Student: A tyrosine juts from a helix of this bacterial amidophosphoribosyltransferase, between a lysine and an arginine. How does a three-helix minibinder fit around it?

The target is: MKVNPKAITGNWDKGFALDKHTLSSVYLGDDDNGHPQFDTTRTEIGEALFQLKYREGWGNIASLGSAMANGAKAAFAKIDLIVPMPASTVRARQPVTELAIEVARQLGRPVDLGLLQKGSTPQLKNLNTREEKDAVLAGVFSIHDAGMSAGPSDILLVDDLIHTGASLHAACAALRKSGKVGRIYVAAISWR

The starting binder is: MSEEELRALRTLAYMILSGNEEYEDHVETKIPEIIEEFGLTDEEFYKRLSYVLTEVEKERAAQ

Co-folded model of the target and the binder:
Amino acid sequence: MKVNPKAITGNWDKGFALDKHTLSSVYLGDDDNGHPQFDTTRTEIGEALFQLKYREGWGNIASLGSAMANGAKAAFAKIDLIVPMPASTVRARQPVTELAIEVARQLGRPVDLGLLQKGSTPQLKNLNTREEKDAVLAGVFSIHDAGMSAGPSDILLVDDLIHTGASLHAACAALRKSGKVGRIYVAAISWR
Amino acid sequence: MSEEELRALRTLAYMILSGNEEYEDHVETKIPEIIEEFGLTDEEFYKRLSYVLTEVEKERAAQ
């Protein structure tokens, strides 16, 4: 699977995304209902993620998980525990959870699906900056570390798509409240 | 599915297919709203959304 990794920065120790989500999006005008129309091309990584999120492309977990695990091996010296970004909705299958499980399997490391939990997600549609979103997201995440080993664990936090990084920033801030959390690394499938 | 539900899913499909980053947060907000409004399970929602995405893509290819 073709990748073009980019470092992503925040309050985490190191992070990367595998590729851009979108190569191009060309405005074609509005339709009869006033909706803007675009001719959009995704990267191979972006298309695989789109299929996973919206088209039941669960078969893409193996290839996306392999690409992320290989990137993590190259970028991060030690990973003790894989943690998925929690979903905003309830689904029988969660794309990010299944990605984290596959990455953990390929790295030969445990995954903790309960460590980081998310409460009700505030409405973000009227907020345009990371600072505004950070203020609303403060306290949305909770940490449940009773099952973690006492020694600090270096965490790989797994996400699908990063734009402003506001949710990752809030999740990272929550994780740092635990004395059982060591370094925090971030891997996302794609960036916008 | 009802005409109201189909209209909501088509609007969401147009946003998803646009690739415009401006719509990303709106899409994430609309998903739980549609699920709740139309009394769908999450599984039903994603199946119907997948169908509607396919239909919108067919319409655009026919133009």
């Amino acid at each position: 699977m073709k990748v073009n990794p980019k470092a992503i920065t925040g309050n985490w120790d190191k992070g990367f995304a595998l590729d851009k989500h979108t190569l191009s999006s060309v405005y074609l005008g509005d339709d009869d209902n006033g909706h803007p129309q675009f001719d959009t091309t995704r990267t191979e990584i972006g298309e695989a993620l789109f299929q996973l999120k919206y088209r039941e492309g669960w078969g893409n977990i193996a290839s996306l998980g392999s690409a992320m695990a290989n990137g993590a091996k190259a970028a991060f010296a030690k990973i003790d525990l894989i943690v998925p970004m929690p979903a905003s909705t309830v689904r029988a299958r969660q794309p990010v959870t299944e990605l984290a499980i596959e990455v953990a399997r390929q790295l030969g490391r445990p995954v903790d699906l309960g460590l980081l939990q998310k409460g009700s997600t505030p409405q973000l549609k009227n907020l345009n900056t990371r600072e505004e979103k950070d203020a609303v997201l403060a306290g949305v995440f909770s940490i449940h570390d009773a099952g973690m080993s006492a020694g600090p664990s270096d965490i790989l936090l797994v996400d699908d798509l990063i734009h402003t990084g506001a949710s990752l920033h809030a999740a990272c801030a929550a994780l740092r409240k635990s004395g059982k959390v060591g370094r925090i690394y971030v891997a996302a499938i794609s960036w916008r | 599915m009802s005409e109201e539900e189909l209209r909501a899913l088509r609007t969401l499909a147009y946003m998803i297919l646009s690739g415009n980053e401006e719509y990303e947060d709106h899409v994430e907000t609309k998903i739980p709203e549609i699920i709740e409004e139309f009394g769908l399970t999450d599984e039903e929602f994603y199946k119907r959304l997948s169908y509607v995405l396919t239909e919108v893509e067919k319409e655009r290819a026919a133009q």

Tutor: Binder Ile16, Leu49 and Leu53 lie against that tyrosine, Tyr54, while Ser18 meets the target's strands and Glu24 pairs with its Arg192. All structures and outcomes here are computed, not measured. Each design is compared with the reference, the best so far.

Student: What does D25S do, in the second helix?

Tutor: It is predicted to bind more tightly, and becomes the reference. Asp25 forms a salt bridge with target Lys133, whereas serine has no steady partner, so the contacts don't explain the gain.

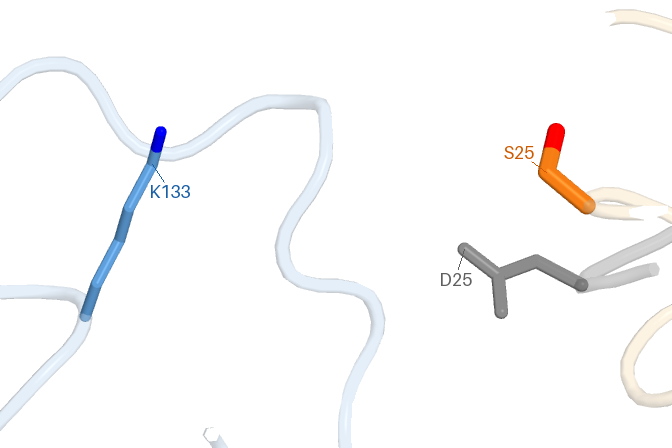
D25S beside target Lys133, with the old side chain gray, the new one orange and target residues blue. These views use one predicted model apiece and draw its polar contacts as dashes; the text follows the consensus of the predictions, so the two can differ.

Student: And L53Q/R60S, in the third helix?

Tutor: Computed binding is essentially unchanged, so the reference stays. Gln53 gives up leucine's contact with target Phe50 but hydrogen-bonds to the Tyr54 backbone. Position 60 trades a bond to the target's Phe38 backbone for one to Gln37. These exchanges may cancel.

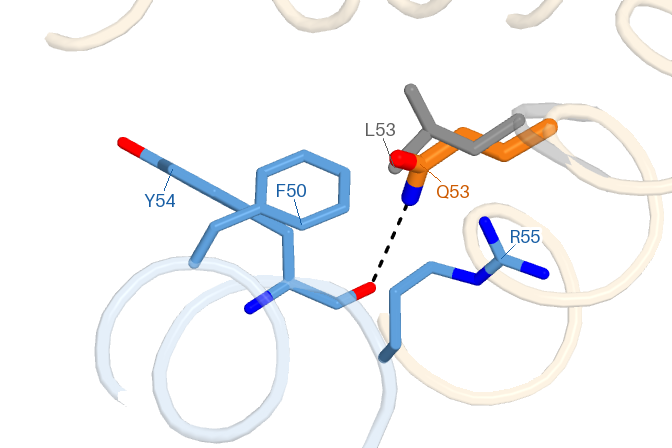
L53Q with target Phe50, Tyr54 and Arg55.

Student: What about the aromatic swaps Y23W/Y46F?

Tutor: Predicted affinity falls. Trp23 keeps the contacts with target Pro36 and Phe38, while Phe46 keeps Arg91 but loses Tyr54. The missing hydroxyl may matter, though the substitutions aren't separated.

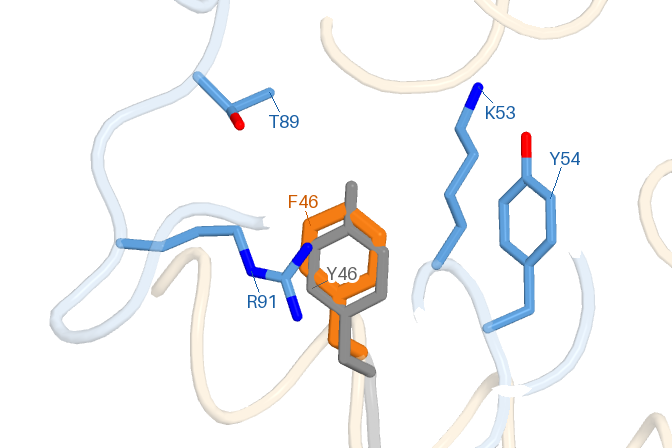
Y46F with target Lys53, Tyr54, Thr89 and Arg91.

Student: How does S18A/D42E/R60E fare?

Tutor: It is computed to be unfavorable. Ala18 preserves the backbone bonds, and Glu42 leaves target Val90 for a salt bridge with Arg91. But Glu60 loses arginine's bond to the target's Phe38 backbone, and binder Leu49 and Leu53 come off Tyr54, which may outweigh the new bridge.

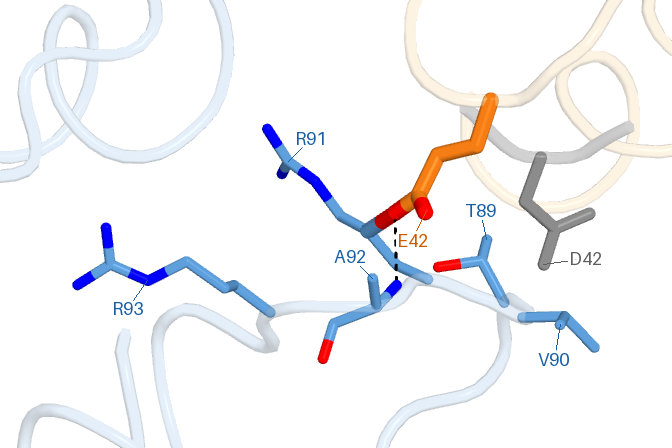
D42E with the target stretch from Thr89 to Arg93.

Student: And L17I/V27L, which stay aliphatic?

Tutor: Computed binding goes down. Ile17 still rests on target Phe50, but Leu27 loses valine's faint contact with Tyr54, and binder Glu28 loses its salt bridge to Lys53. Side-chain shape may matter here as well as hydrophobicity.

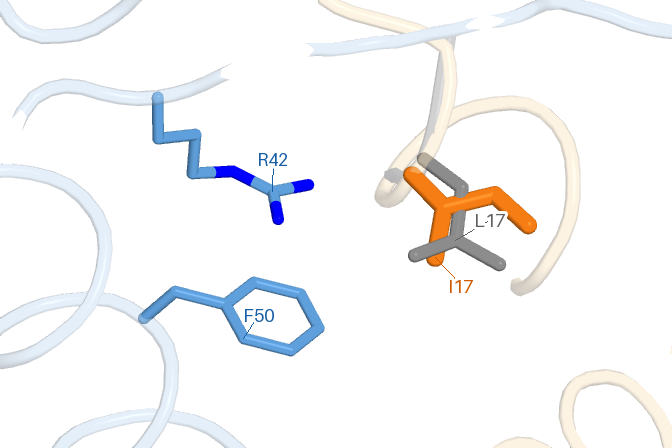
L17I with target Arg42 and Phe50.

Student: What happens with Y14D/T54L?

Tutor: The pair is predicted to diminish binding. In the first helix, Tyr14 lies against target His35 and Gln37. Aspartate hydrogen-bonds to Gln37 but sits near Asp31, a likely repulsion. Binder Leu54 also cannot make threonine's hydrogen bond to target Arg55.

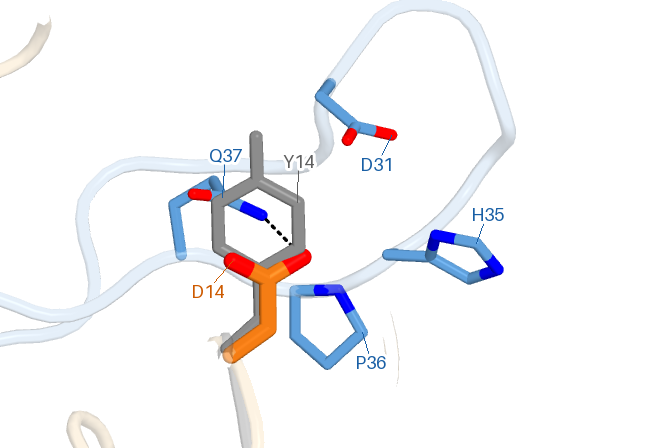
Y14D with target Asp31, His35, Pro36 and Gln37.

Student: And E21R/D42N, removing two acids?

Tutor: That design is predicted to bind more weakly. Arg21 keeps the bond to target His163 and also reaches Arg192, while Asn42 holds Val90 as aspartate does. The contacts show no clear loss, but extra positive charge may suit this arginine-rich surface poorly.

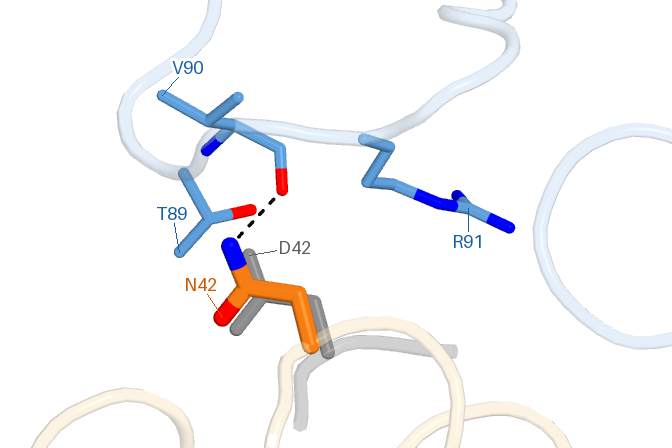
D42N with target Thr89, Val90 and Arg91.

Student: What does L17F/E28Q give?

Tutor: Predicted affinity falls sharply. Phe17 still meets target Phe50, but Gln28 forfeits the salt bridge to Lys53, and contacts with target Pro36, Phe38 and Tyr54 drop away elsewhere. The larger ring may unsettle the fit, or the lost charge may be responsible.

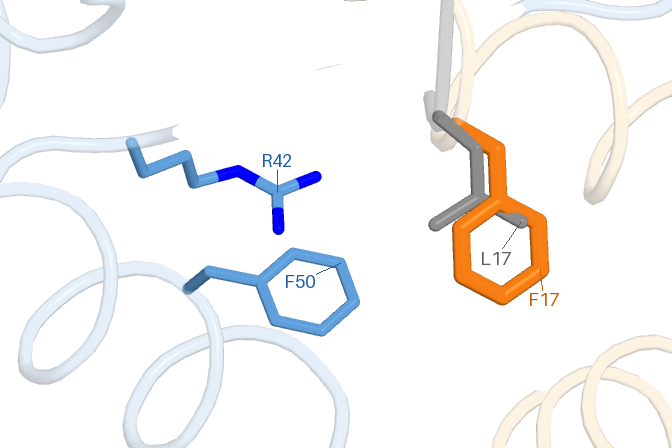
L17F with target Arg42 and Phe50.

Student: How about Y14H/G19T?

Tutor: Computed binding drops. His14 bonds to target Gln37 but leaves His35. Loop residue Gly19 only grazes target Thr22, Ser25 and Thr40, whereas threonine presses against them and bonds to Ser25. Binder Ser18 loses its hold on the strands, suggesting that the branched neighbor crowds it out.

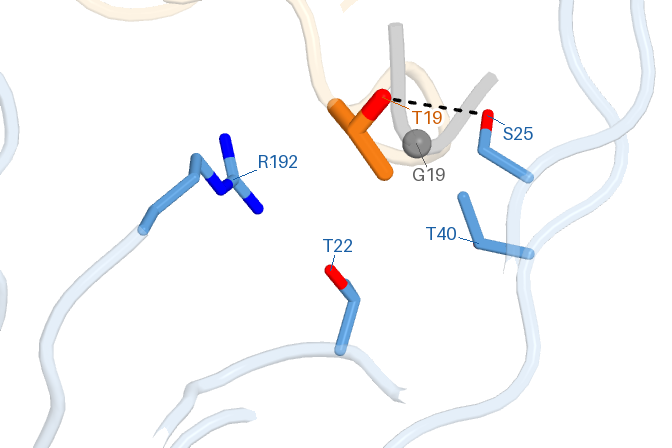
G19T with target Thr22, Ser25, Thr40 and Arg192.

Student: And E21Q/Y46F/L53H?

Tutor: It is computed to be strongly unfavorable, with no reliable placement of the binder, so new contacts can't be read. The original residues touch target His163, Arg91 and the patch around Tyr54. Disturbing these together may be too much.

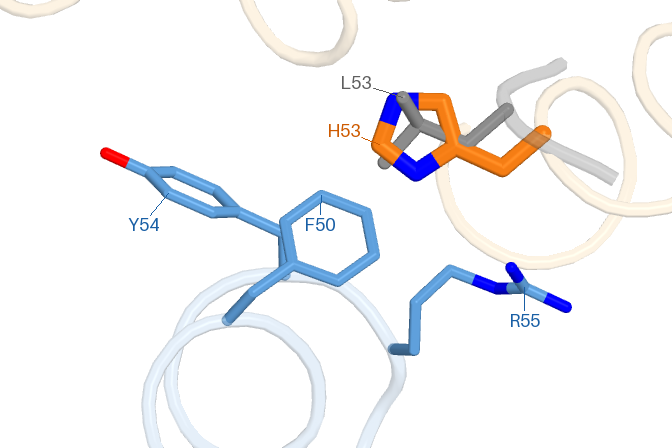
L53H with target Phe50, Tyr54 and Arg55.

Student: What about Y14N/G19Q/S50D?

Tutor: Predicted affinity falls. Asn14 bonds to target Gln37, Gln19 reaches His21 and Arg192, and Asp50 pairs with Arg55. Yet binder Ser18 loses its bond to target Ser25, and binder Glu28 its bridge to Lys53. Bulk at position 19 may again displace existing contacts.

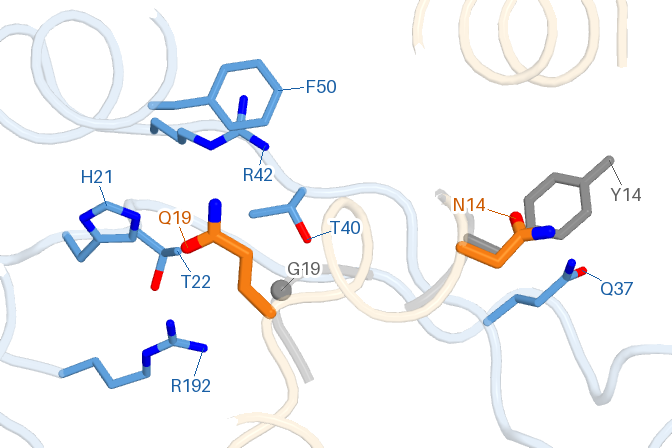
G19Q and Y14N with target residues including His21, Thr22, Gln37 and Arg192.

Student: What comes of E24A/L49Y?

Tutor: Computed binding goes down steeply, and the prediction finds no dependable arrangement. Alanine cannot keep Glu24's salt bridge to target Arg192, and tyrosine may be too large where Leu49 meets target Tyr54. Either could be the cause.

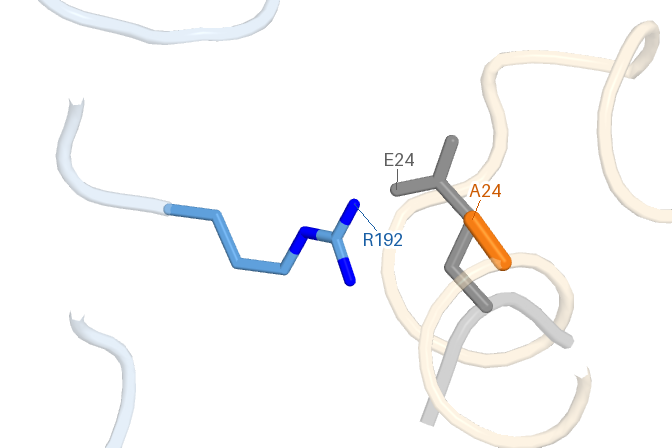
E24A with target Arg192.

Student: And D42E/L53F?

Tutor: This is predicted to boost binding, and becomes the reference. Phe53 keeps leucine's partners, target Phe50, Tyr54 and Arg55, probably covering them more fully. Glu42 moves from target Val90 to Thr89 and Arg91, and binder Ser50 gains a bond to Arg55. D42E also appears in a design predicted to bind more weakly, so it is no guarantee.

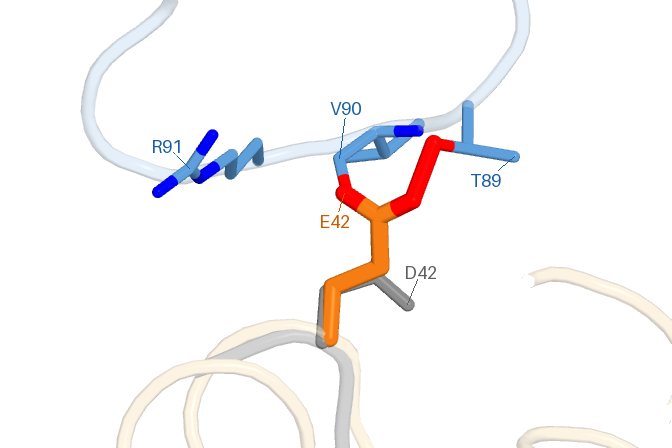
D42E with target Thr89, Val90 and Arg91.

Student: What does Y14K/G19A/K30M do?

Tutor: Predicted affinity rises, and all three carry forward. Ala19 nestles against target Thr40, and its backbone bonds to Arg192. Lys14 only brushes target Gln37, and Met30 has no steady partner. The binder shifts, with Ser18 bonding to the target's Phe38 backbone and Tyr23 to that of Pro36. A methyl may be all the bulk position 19 accepts, though its effect isn't isolated.

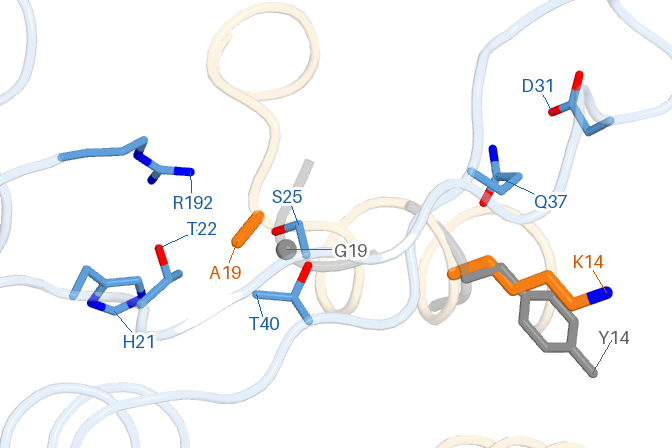
G19A and Y14K with target residues including Asp31, Gln37, Thr40 and Arg192.

Student: And E21P/T54D?

Tutor: The pair is computed to be favorable, giving a new reference. Pro21 drops the hydrogen bond to target His163 but lies against it and Arg192; proline often suits a helix's start. Binder Asp54 turns threonine's bond with target Arg55 into a salt bridge, as binder Glu57 loses its own bridge there.

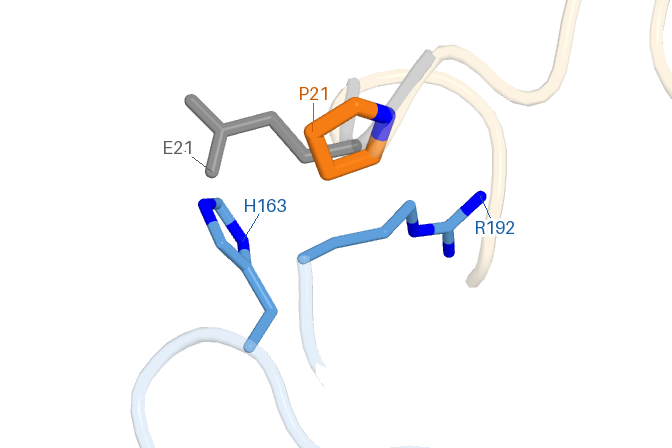
E21P with target His163 and Arg192.

Student: What about I35R?

Tutor: Predicted affinity holds about level, so it isn't kept. Ile35 has no steady target contact, and arginine only skims Val90, which suggests a peripheral position.

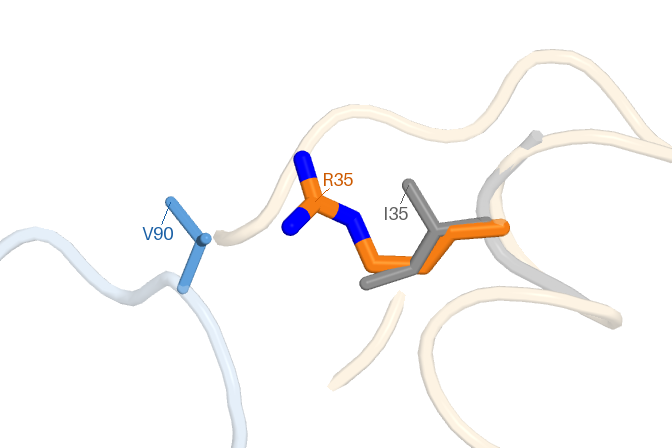
I35R with target Val90.

Student: And N20Y/E24D?

Tutor: It is predicted to bind more tightly, and both are kept. Asn20 hardly reaches target Phe38, whereas tyrosine lies against it and Pro36, plausibly burying more nonpolar surface. The shorter Asp24 retains the salt bridge to target Arg192.

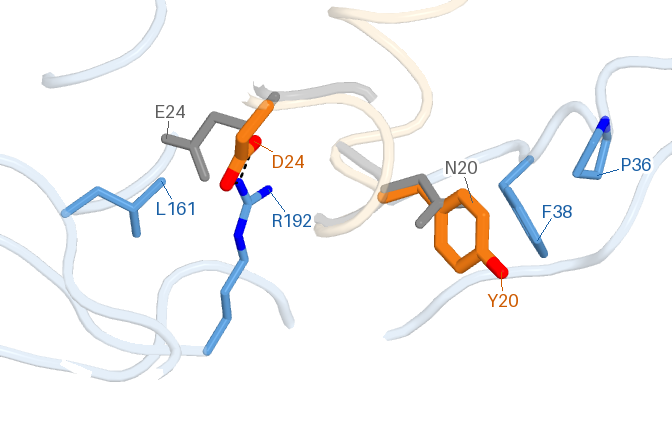
N20Y and E24D with target Pro36, Phe38, Leu161 and Arg192.

Student: Which design is best overall?

Tutor: That last one, predicted to bind far more tightly than the start, with a confidently modelled interface. It carries Y14K, G19A, N20Y, E21P, E24D, D25S, K30M, D42E, L53F and T54D.

Its sequence is: MSEEELRALRTLAKMILSAYPEYDSHVETMIPEIIEEFGLTEEEFYKRLSYVFDEVEKERAAQ

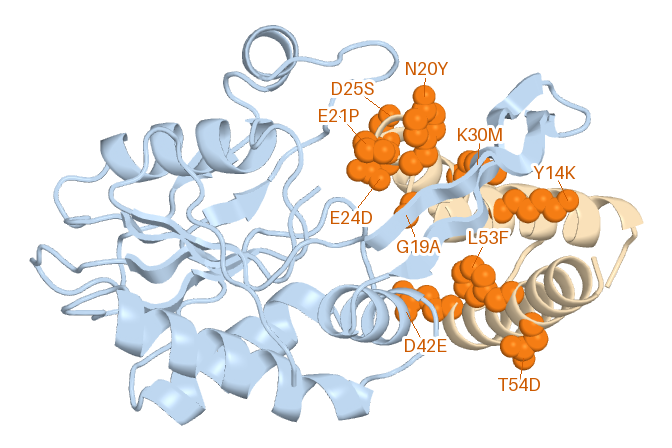
The final complex, with the target pale blue, the binder pale orange and side chains that differ from the start as orange spheres.

Student: So what does this target want?

Tutor: The predictions favor nonpolar cover for target Phe50 and Tyr54, supplied by binder Ile16, Leu17 and Phe53, with Tyr46 spanning Tyr54 and Arg91. Along the target's strands, they favor Ser18 hydrogen-bonding to the backbone, a small residue at 19, and tyrosines at 20 and 23 against Pro36. Binder Pro21 fits beside target His163, and acids at binder positions 24, 42 and 54 suit target Arg192, Arg91 and Arg55.

They disfavor designs with bulk at 19, replacements for Leu17 or Tyr46, an acid at 14 near target Asp31, or no acid at 24. Those substitutions all come in combinations, so blame for any one remains an inference.